# Varying a minibinder against a Bacillus PqqD family protein

The target is a PqqD family protein from Bacillus.

Target sequence: MTKYIRNPFVNSRVINNKFYISNHKQGYELNEVSKEIWVLLKNPTSINDITHYIIEEFDGDKDEISKDIEDFIIQLHSKELVDKV

Starting binder: NQQQEQQEQEEQEYSRRQREERKKERLEKGEGEGGKRPYHPTMFPISLLTLYLMLMASLDKNSPRYKRAVAEFKRIKKRVEKEEEEEERRRRRQ

Modelled complex:
């Protein structure tokens, strides 16, 4: 079971009521859903567990949510913002 | 460490405010507590220089956080200028 955890060298900040993360090369503004996922990744977390949490909080089709979360995690990993555990 | 704890506190406070704003918005629009928003996770790139300018503008200029933000901004700006000078030298050699 693959889990992901956020990279400990990525910083987070709230500026003007918006949520940002950054590493040594680039910053990113996260929307509300992405920020909730980022908070969960403080600890090793699987895509299934993330999906379950998001379904409880947001409205949407379960299969679409699962696919979107998988795609988002792959994007985070490709930018070295999270690590596989 | 104190910096990581500060980040966690900011994340939790932000999360609380976002939940409150969603609740208010649902009530004002007549959407009941059963109404949930469709979602799409997004992230939009922002340059580090822009990010630190925004951070500096949001902080008290007398605060230690402001002074650290200014120091980081200067360090990042020097790095970007050095990278631009190296790129220019590369173009001339071609």

All structures and binding outcomes described here are computed, not measured.

## 1. Positions 3, 15 and 45

The starting binder is the first template, the design to beat. Changing Q to V at position 3, S to I at 15 and P to Y at 45 makes it far less likely to bind, by the model. In the template, binder Q3 grazes target N11, S15 hydrogen-bonds to target K35, and P45 rests against target Y28. The variant has no reliable docked structure, so contacts cannot explain the loss.

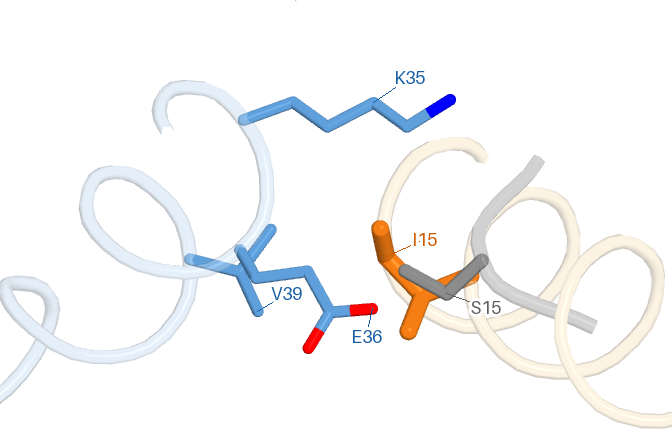
S to I at binder position 15 near target K35, E36 and V39, with the old side chain gray, the new one orange and target residues blue. In every panel, a dashed line is a polar contact in that particular model; the text counts only contacts that most of the models share.

## 2. Positions 7 and 48

With Q to I at position 7 and L to Y at 48, predicted binding is much weaker. In the binder's first helix, I7 gives up contact with target N11 and a hydrogen bond to the backbone of target S12. In the second helix, leucine lies against target H24, K25 and Q26, whereas tyrosine shifts toward S22 and N23. Either disturbance could be responsible.

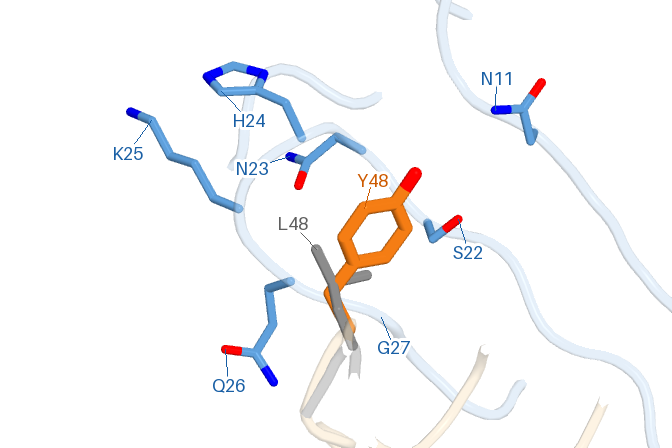
L to Y at binder position 48, with target S22 through G27.

## 3. Positions 19, 33 and 40

Changing R to K at position 19, E to G at 33 and H to K at 40 leaves predicted binding about the same, and the template stays. Binder K19 trades a salt bridge with target E36 for a hydrogen bond to Y53. Position 33 makes no lasting contact either way. Binder K40 loses the hydrogen bond to target D68 but keeps the backbone bond to N31, which may cushion the change.

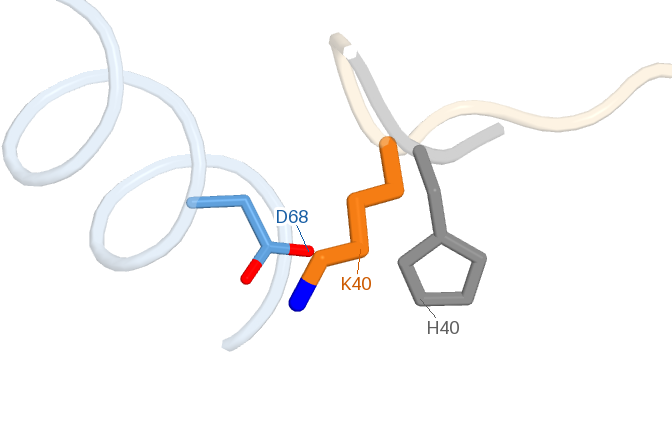
H to K at binder position 40, beside target D68.

## 4. Positions 15, 52 and 55

A variant with S to A at position 15, Y to N at 52 and L to Q at 55 underperforms badly in silico. Alanine cannot replace serine's hydrogen bond to target K35. In the binder's second helix, N52 loses the hydrogen bond to target R13, while Q55 touches target I15 but no longer R13. These losses may add up.

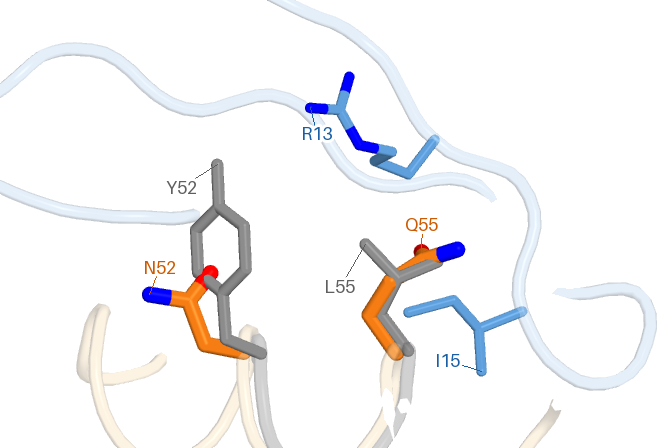
L to Q at binder position 55 and Y to N at 52, with target R13 and I15.

## 5. Positions 19, 37 and 39

Predicted affinity holds roughly steady with R to N at position 19, R to L at 37 and Y to L at 39, so none is kept. Binder N19 loses the salt bridge to target E36, and L37 loses a backbone bond to target D59. Binder Y39 had touched target V33, I54, I65 and D68. Now both leucines meet target F58, with L39 also reaching I65, and this nonpolar contact may offset the losses.

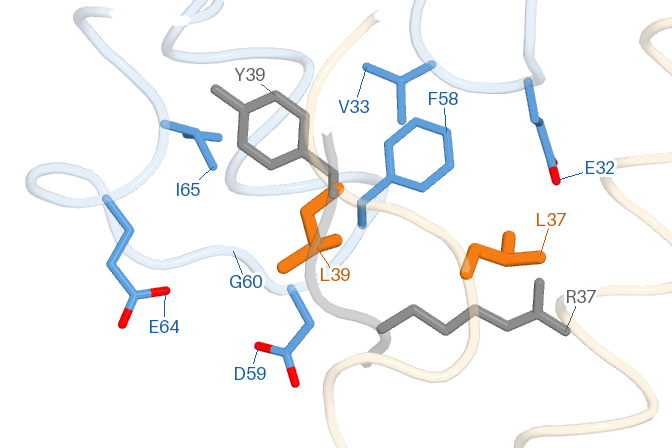
Y to L at binder position 39 and R to L at 37, near target V33, F58, D59 and I65.

## 6. Positions 15 and 51

Together, S to D at position 15 and L to F at 51 are expected to reduce affinity sharply. Binder D15 turns the hydrogen bond with target K35 into a salt bridge, which looks favorable. Binder F51 extends beyond target Y20 to R13 and S22, and binder R65 ends up near the similarly charged target R13. The bulky ring may distort the fit despite touching more of the surface.

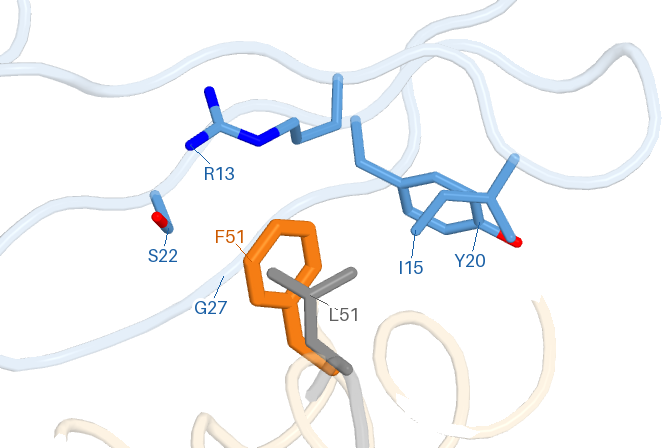
L to F at binder position 51, with target R13, Y20 and S22.

## 7. Positions 10 and 43

Changing E to D at position 10 and M to K at 43 is predicted to impair binding severely. Position 10 hardly engages the target in either form. Binder M43, on a short strand, occupies a largely hydrophobic site formed by target Y28, L30, F72, Q75, L76, K79 and L81. Lysine loses L30, K79 and L81, and placing its charge among nonpolar groups is probably costly.

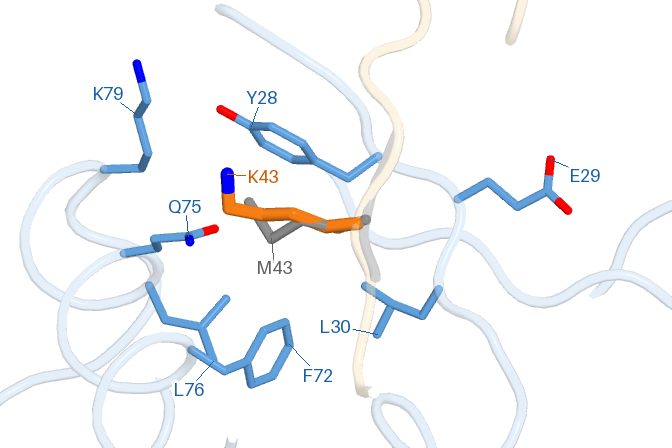
M to K at binder position 43, among target Y28, L30, F72, Q75, L76 and K79.

## 8. Positions 10, 41 and 44

The variant with E to D at position 10, P to M at 41 and F to K at 44 matches the template in silico and is set aside. Binder D10 leans on target V14, and M41 retains proline's contacts with target V33, S34 and F72 while adding D68. Binder K44 preserves the backbone pairing with target E29, which needs no aromatic ring. Tolerance of D10 here points toward K43 as the previous variant's problem.

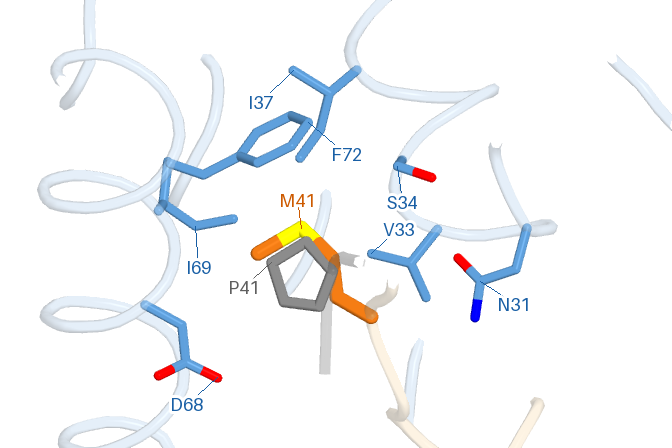
P to M at binder position 41, with target V33, S34, D68 and F72.

## 9. Positions 43 and 47

With M to H at position 43 and S to L at 47, the binder is much less likely to bind, by the model. The template's S47 only brushes target Q26, whereas its M43 is extensively engaged. A rigid, polar histidine plausibly suits the methionine site poorly, but no dependable complex emerges to support that inference.

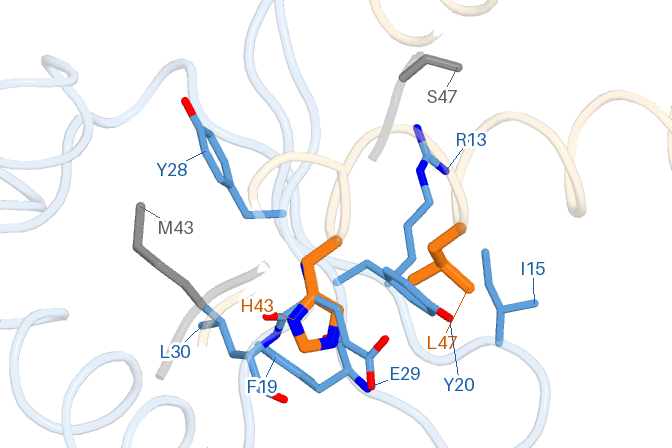
M to H at binder position 43 and S to L at 47, with the variant laid onto the template's pose near target Y20, Y28, E29 and L30.

## 10. Positions 38 and 39

A variant with P to A at position 38 and Y to E at 39 outperforms the template in silico and replaces it. Binder E39 abandons most of tyrosine's contacts, but A38 settles against target F58 and I65. Unlike proline, alanine has a backbone NH to donate, and it pairs with the backbone of target D59. Binder G35 and K36 also bond to D59, and K36 gains a salt bridge with target E32. The gain probably reflects a reseated loop, though neither change is tested alone.

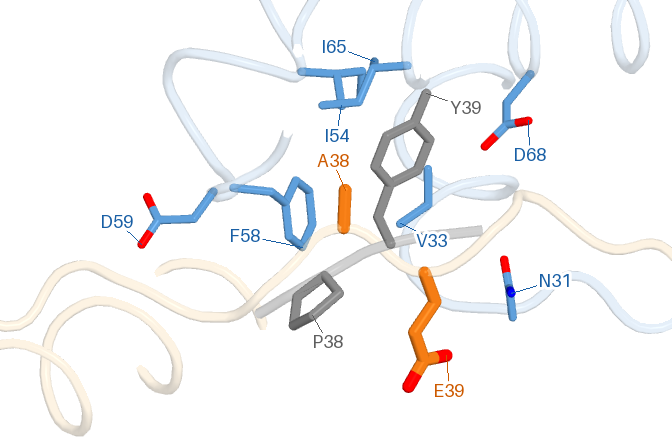
Y to E at binder position 39 and P to A at 38, with target N31, V33, F58, D59 and I65.

## 11. Positions 19 and 41

On the new template, R to K at position 19 and P to M at 41 make little predicted difference and are not retained. Binder K19 exchanges bonds with target E36 and Y53 for a salt bridge to E57. Binder M41 adds target I69 to proline's contacts, suggesting that this site has room for a longer side chain without rewarding it.

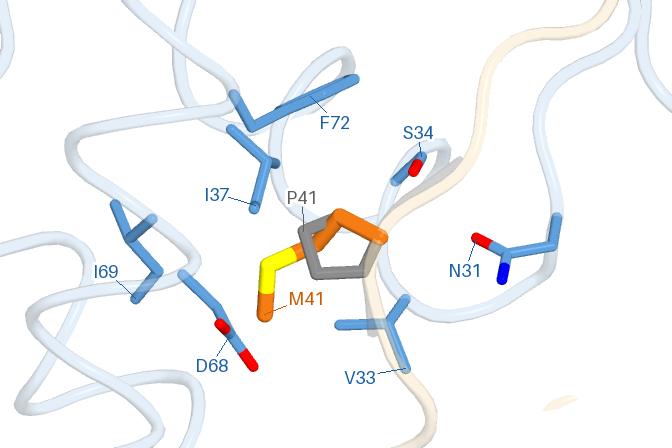
P to M at binder position 41, with target V33, S34, I37, D68, I69 and F72.

## 12. Positions 17 and 51

Predicted binding is far weaker after R to L at position 17 and L to A at 51. Binder L17 cannot keep arginine's hydrogen bond to target N17, and A51 no longer reaches target Y20. The N17 bond also disappears in variant 5 without a net penalty, so the missing bulk at 51 is the likelier cause.

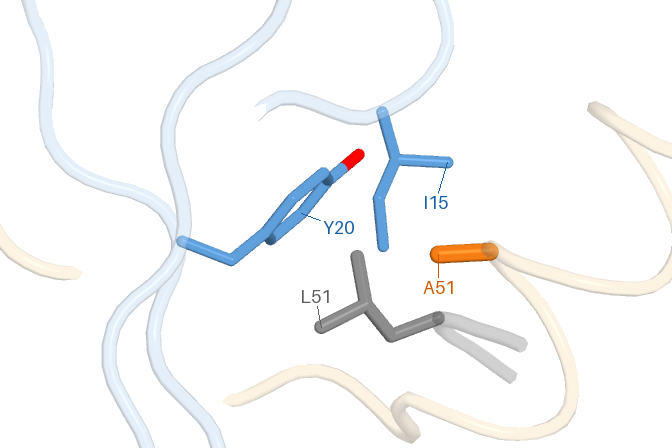
L to A at binder position 51, with the old binder laid onto the new pose near target I15 and Y20.

## 13. Positions 36, 44 and 46

Changing K to D at position 36, F to L at 44 and I to L at 46 is expected to reduce affinity greatly. None of the new residues holds on to the target. Lost are the bonds from binder K36 to target E32 and D59, the backbone pairing with target E29 and G27, and isoleucine's packing against target Y20 and Y28. Aspartate may be repelled by the acidic surface, and leucine favors strands less than β-branched isoleucine does.

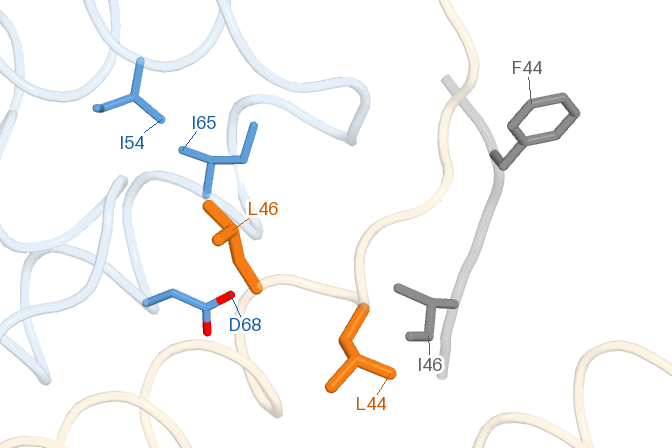
I to L at binder position 46 and F to L at 44, with the old binder laid onto the new pose and target I54, I65 and D68 drawn.

## 14. Positions 15, 19 and 33

The combination of S to D at position 15, R to K at 19 and E to G at 33 is predicted to improve binding and becomes the template. Binder D15 forms a salt bridge with target K35 and touches V39. Binder K19 keeps arginine's bonds to target E36 and Y53, while G33 stays clear of the target. The new charge pairing apparently outweighs the repulsion of binder D15 by target E36 and of binder K19 by target K35.

K19 and G33 bring no gain in variant 3, so D15 is the likeliest contributor, although it is not isolated. This also casts suspicion on F51 in variant 6.

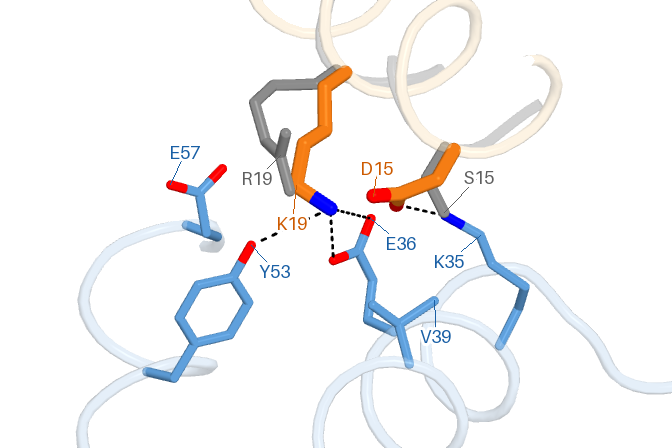
S to D at binder position 15 and R to K at 19, with target K35, E36, V39, Y53 and E57.

## 15. Positions 26 and 36

With R to Y at position 26 and K to Y at 36, the variant underperforms in silico. Binder Y26 loses arginine's hydrogen bond to the backbone of target E57. Binder Y36 touches target I65 but forfeits lysine's contacts with E32, F58 and D59. Removing positive charge beside this acidic region probably costs more than the ring returns.

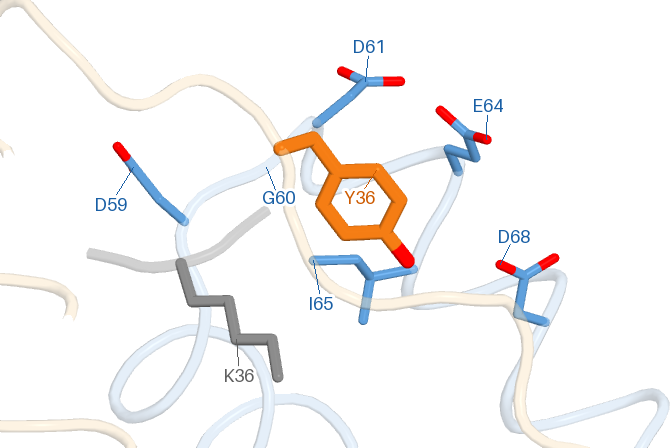
K to Y at binder position 36, with the old binder laid onto the new pose near target D59, D61 and I65.

## 16. Positions 10 and 48

Changing E to K at position 10 and L to K at 48 makes binding far less likely, by the model. Binder E10 lies against target R13 and hydrogen-bonds to the backbone of V14, whereas lysine barely reaches V14. Binder K48 leaves target H24, K25 and Q26 altogether. Repulsion from target R13 and K25 may contribute.

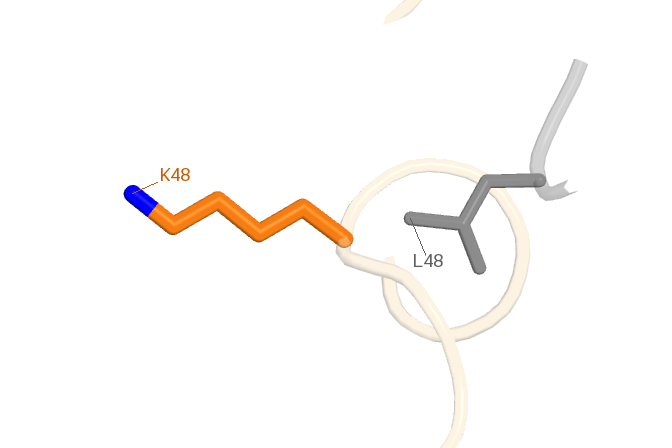
L to K at binder position 48, with the old binder laid onto the new pose and no target residue near enough to draw.

## 17. Positions 11 and 51

The changes E to R at position 11 and L to E at 51 are predicted to impair binding heavily. Binder R11 still touches target F19 and bonds to the backbone of S12, but the salt bridge with R6 is gone. Binder E51 loses target Y20. Although always accompanied by other changes, larger, smaller and charged replacements at 51 all fare poorly, suggesting a preference for leucine's size and nonpolar character.

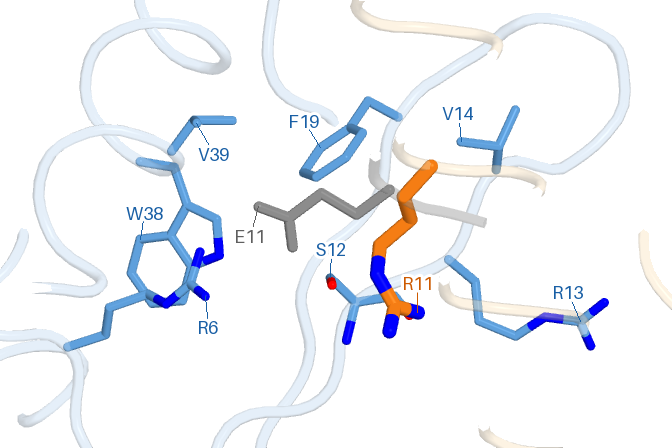
E to R at binder position 11, with target R6, S12 and F19.

## What the predictions favor

The best design is variant 14, which far outperforms the starting binder in silico and has a confidently modelled interface. It carries D15, K19, G33, A38 and E39.

Final binder: NQQQEQQEQEEQEYDRRQKEERKKERLEKGEGGGGKRAEHPTMFPISLLTLYLMLMASLDKNSPRYKRAVAEFKRIKKRVEKEEEEEERRRRRQ

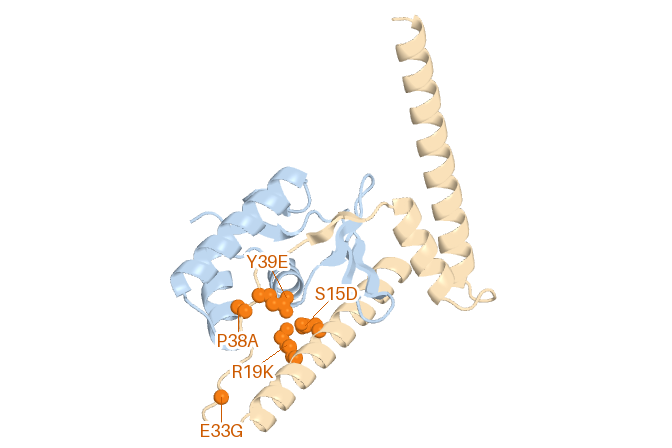
The final complex, with the target pale blue, the binder pale orange and side chains that differ from the start as orange spheres.

The predictions favor a binder strand that pairs with the backbone of target G27 and E29, with binder M43 against target Y28, F72, L76 and L81, and I46 against Y20. Binder L48 and L51 extend that contact with medium-sized aliphatic side chains.

Around this core, they favor complementary charges: binder E11 and D15 facing target R6 and K35, and binder R22, R26 and K36 along the acidic region of target E32, E57 and D59. Alanine at 38, introduced with glutamate at 39, appears to seat the binder's loop against target F58 and D59. Binder positions 19, 33, 40 and 41 tolerate the substitutions tried.

Since changes come in groups, individual preferences remain inferences. The predictions argue against polar residues at binder position 43, replacing the leucines at 48 and 51, disturbing the strand pairing, and reversing the charges at 10, 11 or 36.